# Editing a nanobody against UPF0225 protein Deima_1782

The target was UPF0225 protein Deima_1782, from bacteria.

Target sequence: MSTFSASTYPPFKPCPCGSGRSYSACCAPRHDGSRPAETAEALMRSRYSAYVLNIEPYIRASWHPDTCPEDLLLNDGTKWLSLKITGTEAGGPDDERGTVSFDAMYHLHGRKRRLRERSEFTRLNGAWVYVDGVIS

Starting nanobody, numbered sequentially along the chain: DVQLVESGGGLVQPGGSLRLSCAASESILRFYILAWYRQGPGEQRELVAVIFTDGDPSYADSVKGRFTISRDNAKNMVYLLMSNLRPEDTAVYYCNRWPQGPWGQGTQVTVSS

The predicted pose of the binder on its target:
Amino acid sequence: MSTFSASTYPPFKPCPCGSGRSYSACCAPRHDGSRPAETAEALMRSRYSAYVLNIEPYIRASWHPDTCPEDLLLNDGTKWLSLKITGTEAGGPDDERGTVSFDAMYHLHGRKRRLRERSEFTRLNGAWVYVDGVIS
Amino acid sequence: DVQLVESGGGLVQPGGSLRLSCAASESILRFYILAWYRQGPGEQRELVAVIFTDGDPSYADSVKGRFTISRDNAKNMVYLLMSNLRPEDTAVYYCNRWPQGPWGQGTQVTVSS
């Protein structure tokens, strides 16, 4: 059994989510539970970082239980390269729902590709969780 | 919630062919990136073929040239045509949304003489 976020990824390295902040100042507090995401965008960034860092418990815990897959597959050959948030609708600290649009660059089967998604988030027992997304 | 149900598995001899089918529960398949995965005995599940929303496919090296993924959005179907099958292709095959979606029970493919 291991601690995922603080002991595995150097806390002073740039956060994988591309915010320009260090991991310890950005997504690490979401992953270790000390400071949960306050907005849908913060949740989205923390989930992306968890995919990069292979932190399955966080990905599952931040997923709405009605839509979360029973088994997550993180090591399918996809390498996530970068994230760019392209827009948000609602999802602020006082909102109950929100969406986040983003581009993610990835490498799969010998090619670099772009995933575009508009992700839906909601509050569940006061915490932001991911619901589902539309990919293009 | 869209459910994806796999079928078409069976026992086949080496060198043979088989077409797997994946049926969607609703008429919105055209918005998904869809994939076939497989899990052999004692192995981890692996991604073998992806079909993107524009119809472009991609394949793992182990199946390239032998497997063809396709989609029929009008019928809410995804297919995996497998040819020149080998014993190492023996696995339970799953259809799912990429990069993550709910898993079905899969369909067993056994390649044996």

All structures and changes in binding described here were predicted by computer, not measured in the laboratory.

## 1. Candidate V50P

The binder's V50, in CDR2, only grazed the target's L108 and H109. Judged against the starting design, the V50P variant's predicted hold on the target was firmer, and it became the working design.

P50 packed against target H109, although binder W103 lost its packing on target L73. Proline restricts the backbone, and its compact ring may have settled against the histidine better than valine had.

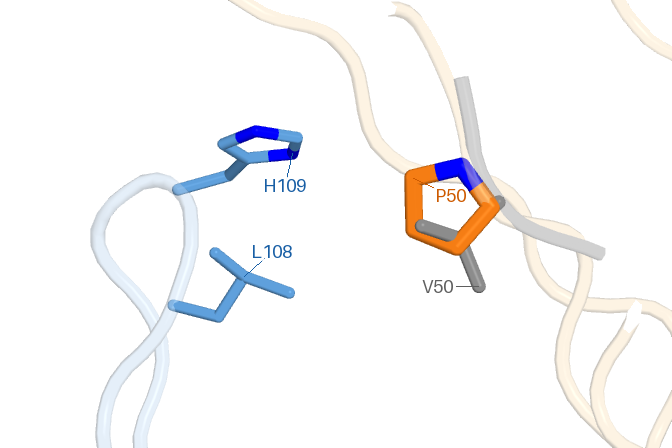
V50P beside target L108 and H109, with the old side chain in gray, the new one in orange and target residues in blue. Here and below, any dashes link polar atoms that lie close in one sampled model; the text goes by what most predictions agree on, which may be fewer bonds.

## 2. Candidate S58T/W98F

In CDR2, S58 packed against and hydrogen-bonded to target H109. In CDR3, W98 hydrogen-bonded to target D76 and lay against T78, W80, Y106, L108 and L115. S58T/W98F rendered the binder far less potent in the prediction, and neither edit was kept.

No reliable binding arrangement emerged. Threonine's extra methyl group might have crowded the histidine, while phenylalanine lacks tryptophan's hydrogen-bond donor, but this candidate could not separate those effects.

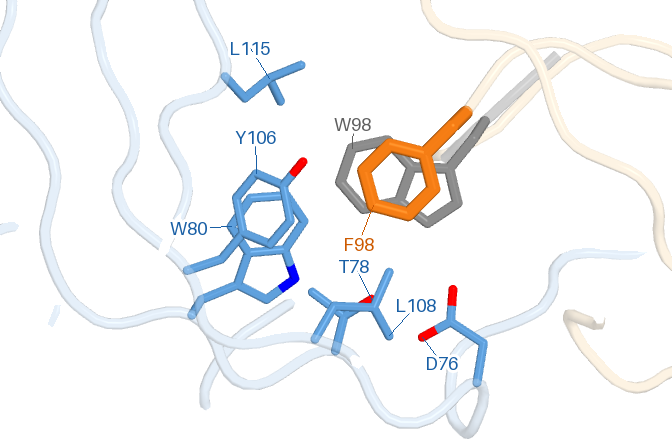
W98F among target D76, T78, W80, Y106, L108 and L115.

## 3. Candidate S58G/Q100M

This pair changed S58, the partner of target H109, and Q100 in CDR3, which rested on target W63 and L72 and hydrogen-bonded to the backbone of L73. Placed in the working design, S58G/Q100M shifted predicted binding very unfavorably and was dropped.

The binder could not be positioned with confidence. Both edits removed hydrogen-bonding side chains, and either loss could have mattered.

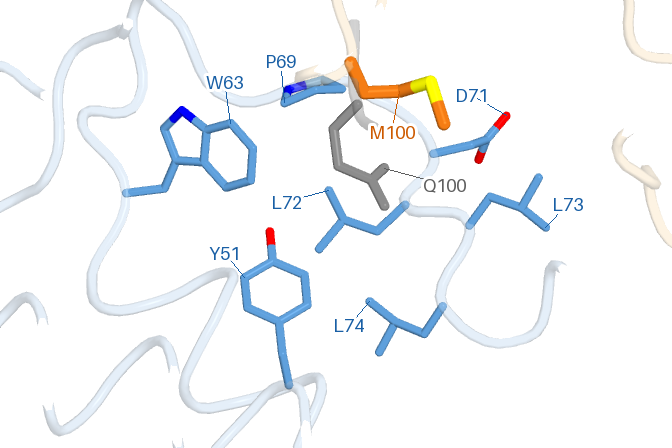
Q100M laid onto the earlier design's pose, near target W63, L72 and L73.

## 4. Candidate W98F

Here W98 was edited alone, at its site between target D76 and the largely hydrophobic patch around W80, Y106 and L108. The prediction was that W98F would probably compromise binding, so the working design kept tryptophan.

F98 still packed on target Y106 and L108 but lost the D76 hydrogen bond and the packing on T78, W80 and L115. Binder Y32 gained contact with target V134, apparently too little compensation. The setback was milder than in candidate 2, suggesting that S58T had added harm there.

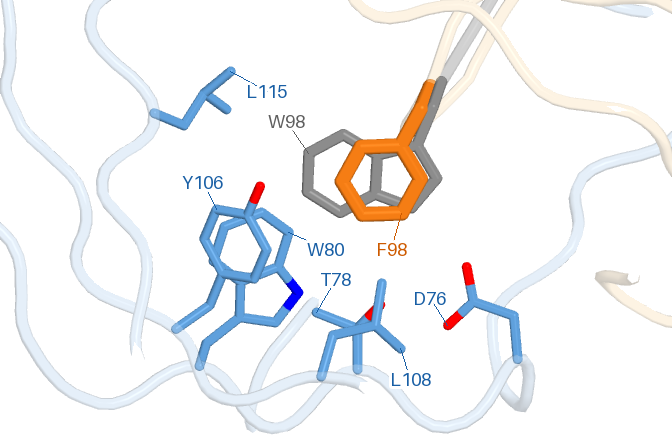
W98F with target D76, T78, W80, Y106, L108 and L115.

## 5. Candidate T53W

The binder's T53, in CDR2, had no persistent contact with the target. Predicted binding after T53W was greatly reduced, and the edit was discarded.

No dependable complex was obtained, so contacts could not explain the result. The bulky indole may have found no room or disturbed the loop. A residue that touches nothing does not necessarily border usable space.

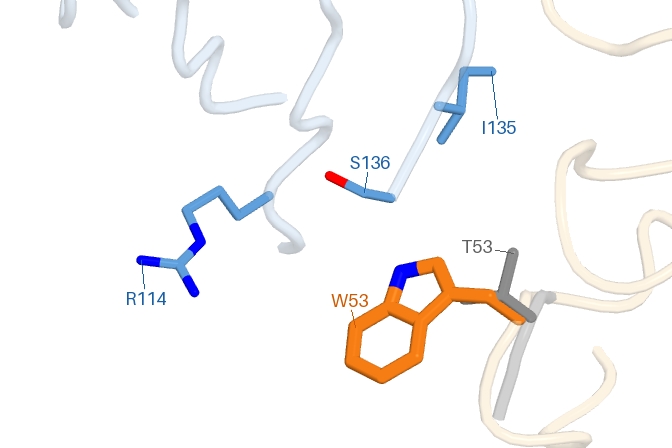
T53W near target R114, I135 and S136.

## 6. Candidate F52D/W98F

F52, in CDR2, lay against target R113, while W98 spanned the patch from target D76 to L115. Compared with the working design, the F52D/W98F variant had a firmer predicted hold, and both edits were carried forward.

D52 formed a salt bridge with target R113, and F98 packed on T78, Y106 and L108. Binder Y32 reached target V134, T53 reached I135, and D56 gained a backbone hydrogen bond to R113. Because W98F alone had hurt the same design, F52D appeared responsible for the gain, plausibly by placing negative charge beside an arginine. Whether it would have helped with W98 retained was untested.

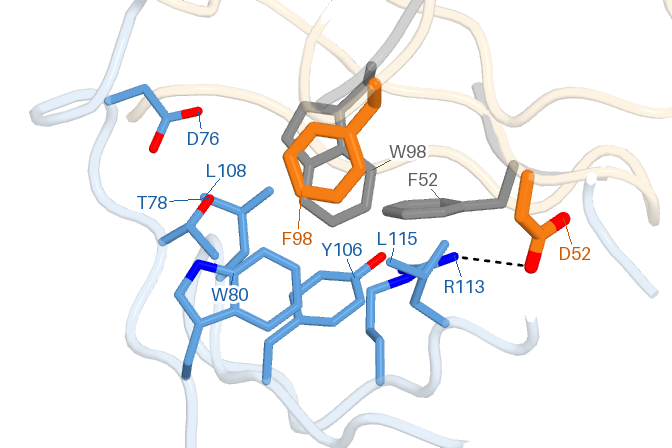
F52D and W98F with target R113 and the patch including T78, W80, Y106 and L108.

## 7. Candidate Y59Q/R97A

Y59, in CDR2, made a backbone hydrogen bond to target H109, and R97, in CDR3, formed a salt bridge with target D132. Y59Q/R97A made the binder much less potent by prediction, and the pair was set aside.

Its placement on the target was uncertain. Alanine could not have maintained the salt bridge. Glutamine could in principle have kept a backbone bond, but losing tyrosine might have altered the local structure.

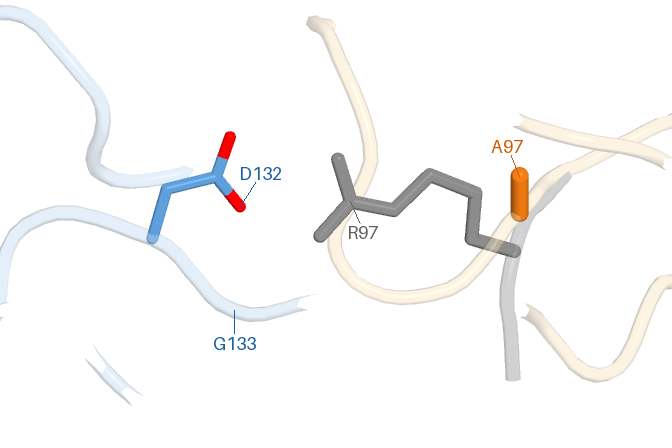
R97A laid onto the earlier design's pose, beside target D132 and G133.

## 8. Candidate D52Y/F98L

The binder's D52 paired with target R113, and its F98 rested on target T78, Y106 and L108. Introducing D52Y/F98L moved predicted binding in a strongly unfavorable direction, and the working design stood.

No convincing pose was found. The pair removed both a complementary charge and an aromatic ring, and either change might have unsettled the interface.

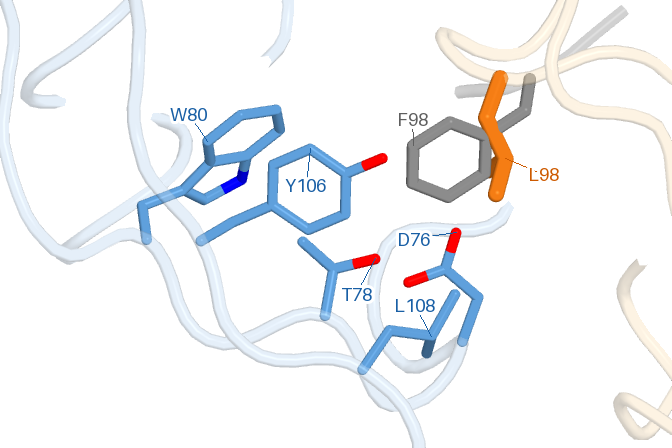
F98L among target D76, T78, W80, Y106 and L108.

## 9. Candidate Q100V

The binder's Q100 now packed against target Y51, W63 and L72 and hydrogen-bonded to the L73 backbone. If Q100V were made, the prediction indicated, binding would probably be about the same. The working design retained glutamine.

V100 kept only the packing on target L72, while the framework residue W103 gained contacts with target E70 and L73. These may have offset the losses. Glutamine's hydrogen bond thus appeared dispensable, so its loss alone was unlikely to explain candidate 3.

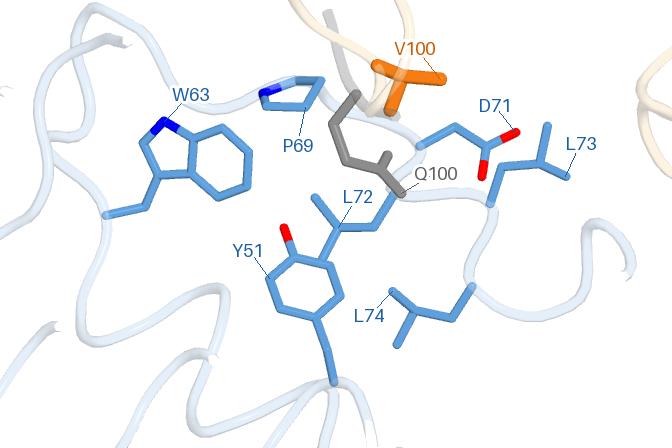
Q100V near target Y51, W63, L72 and L73.

## 10. Candidate Y59G/G101A

Y59 bonded through the backbone to target H109, and G101, in CDR3, just brushed target P69. With Y59G/G101A, computed binding was sharply reduced, and neither edit was adopted.

The complex could not be modelled reliably. Adding glycine loosens a backbone, whereas replacing it can exclude conformations that a turn needs. Either effect was possible here.

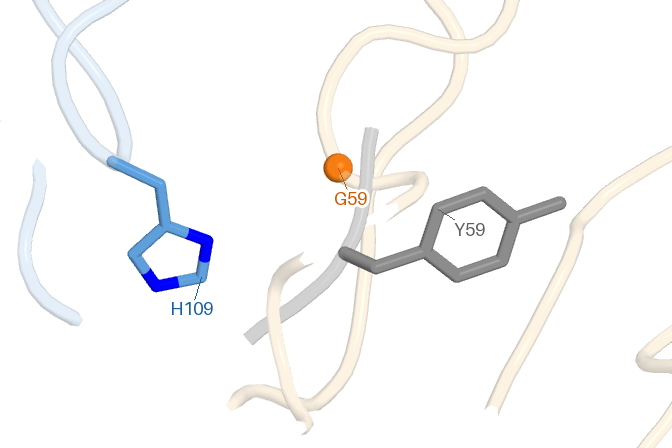
Y59G beside target H109.

## 11. Candidate F31G/T53S

F31, in CDR1, packed on target V134 and made a backbone-to-backbone hydrogen bond with I135, while binder T53 packed on I135. Relative to the working design, the predicted hold of F31G/T53S was looser, and the pair was not kept.

G31 only skimmed target I135 and S136, and S53 had no lasting contact. Binder I33 also lost its packing on I135, although F98 gained target L115. Both edits removed nonpolar surface, which probably left this hydrophobic target strand poorly covered.

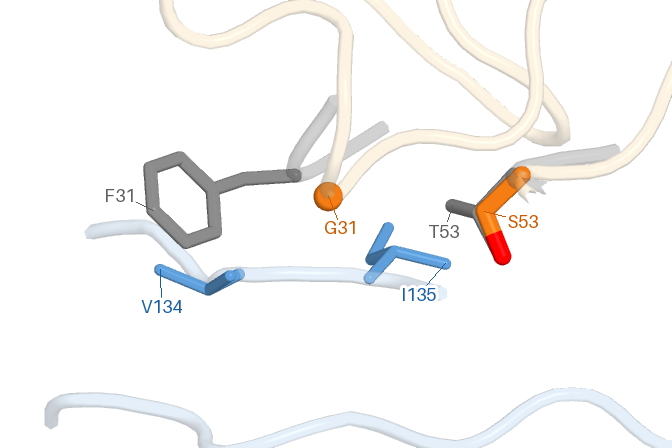
F31G and T53S beside target V134 and I135.

## 12. Candidate D56G/F98Q

D56, in CDR2, formed salt bridges with target R111 and R113 and a backbone hydrogen bond to R113. F98 lay on target T78, Y106 and L108. D56G/F98Q rendered the binder less potent in the prediction and was dropped.

G56 kept only the backbone bond, and Q98 made just glancing contact with target D76 and I135. Elsewhere in CDR3, P99 exchanged target W80 and L115 for G133, and Q100 left Y51 while gaining P69 and the D71 backbone. Lost charge pairing and lost aromatic packing were both plausible causes.

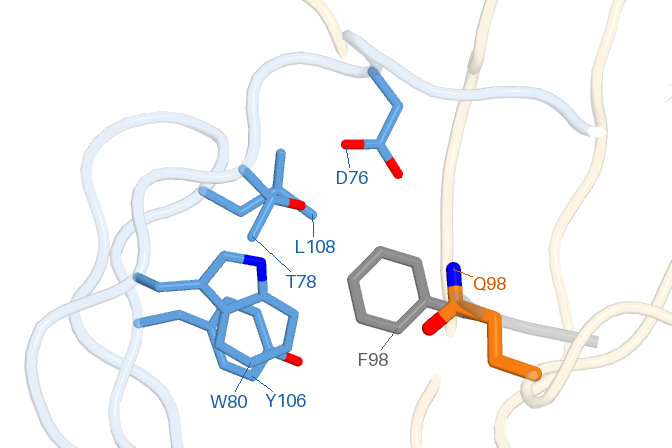
F98Q with target D76, T78, W80, Y106 and L108.

## 13. Candidate P50N/G101S

The binder's P50 packed on target H109, and its G101 lightly touched target P69. When placed in the working design, P50N/G101S shifted predicted binding far in the unfavorable direction, so both original residues stayed.

N50 packed on target L108 and hydrogen-bonded to R113, while S101 still only brushed P69. However, binder Y32 lost target V134, and Q100 lost Y51 and W63. Replacing proline and glycine may have changed the backbone shape that supported those contacts.

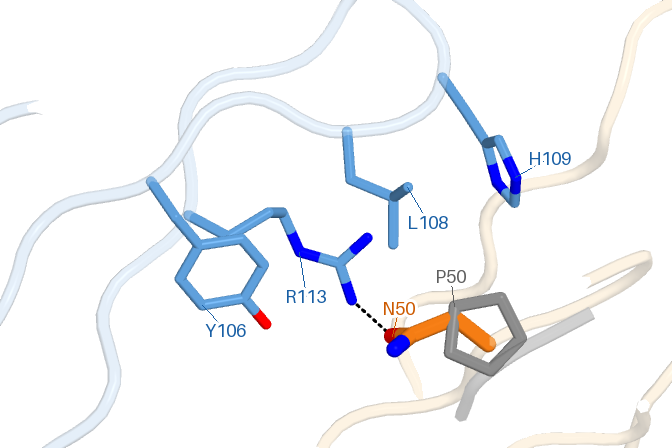
P50N near target Y106, L108, H109 and R113.

## 14. Candidate S58Q/Y59H

Both binder residues engaged target H109, S58 by packing and a hydrogen bond and Y59 through the backbone. Making S58Q/Y59H was predicted to compromise binding severely, and the working design was unchanged.

Q58 packed on target H109 and R111 and hydrogen-bonded to R113 and the L108 backbone, and binder W103 gained target L73. H59 scarcely reached H109, and binder D56 lost its backbone bond to R113. The contacts did not readily explain so large a decline, though the hydrogen bonds to H109 may have mattered more than their replacements.

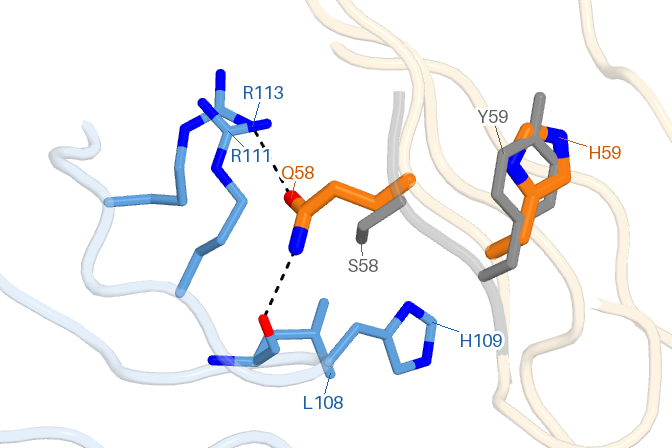
S58Q and Y59H with target L108, H109, R111 and R113.

## 15. Candidate R97H/P99T

In CDR3, R97 paired with target D132, and P99 packed on target W80 and L115. Predicted binding after R97H/P99T was much weaker, and the pair was discarded.

Both new residues packed on target I135 instead. Binder I33 gained a backbone bond to I135, and I33 and T53 reached target S136, but T53 lost I135, F98 lost T78, and Q100 lost Y51. Histidine is shorter than arginine and usually neutral, and threonine lacks proline's rigid ring, so either edit could have displaced CDR3.

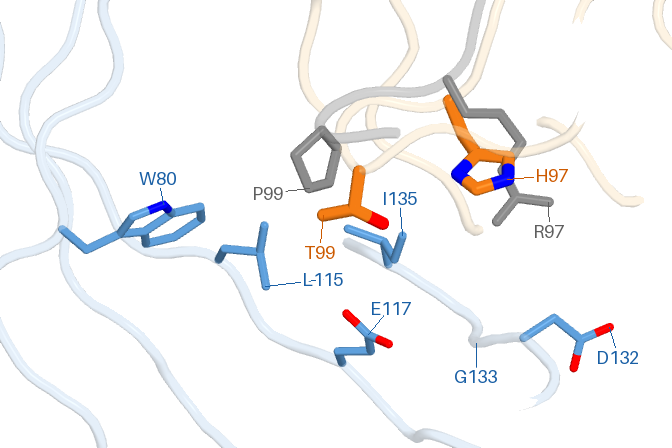
R97H and P99T near target W80, L115, D132 and I135.

## 16. Candidate F31L/P57L

F31 packed on target V134 and shared a backbone hydrogen bond with I135. P57, in CDR2, made only marginal contact with target R111 and R113. Judged against the working design, F31L/P57L had a firmer predicted hold, and both edits were kept.

L31 preserved phenylalanine's contacts, and L57 made a backbone hydrogen bond to target R111, possibly because leucine has the backbone NH that proline lacks. Binder L47 gained a backbone bond to target H109, and P50 moved from H109 to L108. Binder R45 traded a salt bridge with target D71 for packing on L73. D52 lost its salt bridge with target R113, so that pairing was apparently not essential. Neither edit could be credited alone.

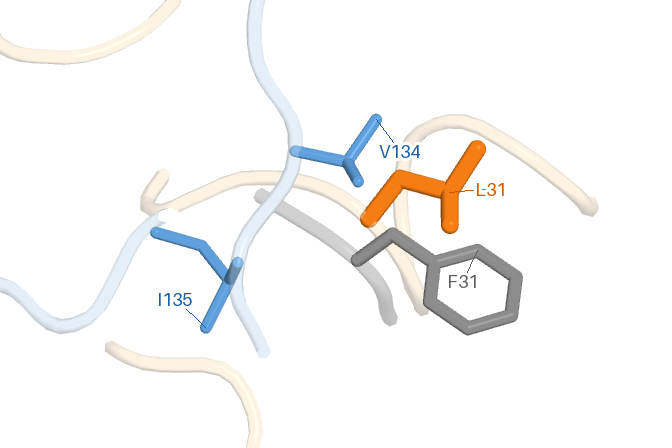
F31L beside target V134 and I135.

## The final design

The best design overall carried F31L/V50P/F52D/P57L/W98F. It was predicted to bind far better than the starting nanobody, with a confidently modelled interface.

Final sequence: DVQLVESGGGLVQPGGSLRLSCAASESILRLYILAWYRQGPGEQRELVAPIDTDGDLSYADSVKGRFTISRDNAKNMVYLLMSNLRPEDTAVYYCNRFPQGPWGQGTQVTVSS

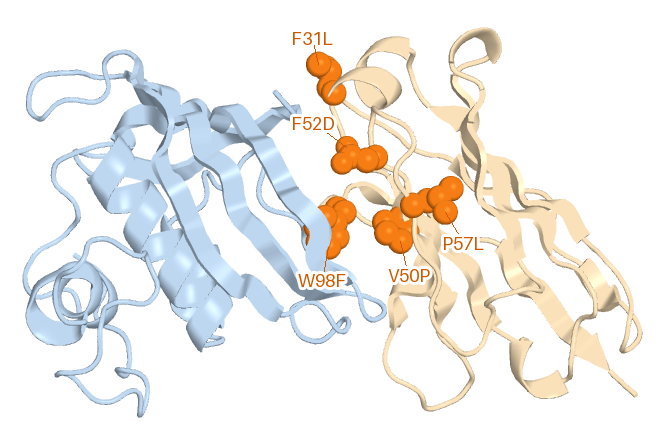
The whole final complex, with the target in pale blue, the binder in pale orange and side chains that differ from the start as orange spheres.

## What the predictions favored for this target

Along the target's V134 and I135, the predictions favored nonpolar cover from binder positions 31 to 33 and T53. Leucine or phenylalanine at 31 preserved the backbone pairing. At the target's W80, Y106 and L115, they favored an aromatic residue at binder 98 beside P99, with R97 pairing with target D132.

Near the target's R111 and R113, they favored acidic binder residues at 56 and 52, although only D56 retained salt bridges in the final design. Around target L108 and H109, the preferred binder had proline at 50, a small hydroxyl side chain at 58, and backbone hydrogen bonds from L47, L57 and Y59. The target loop from D71 to L73 was held by framework residues Y37, R45 and W103 together with position 100, which tolerated valine as well as glutamine.

The predictions argued against tryptophan at binder 53, trimming 31 and 53 together, and using W98F without a compensating edit. Every candidate that altered S58, Y59, R97, P99 or G101, or removed the aromatic ring at 98, also had weaker predicted binding. Those changes all came in pairs, so they marked positions to treat cautiously without establishing individual requirements.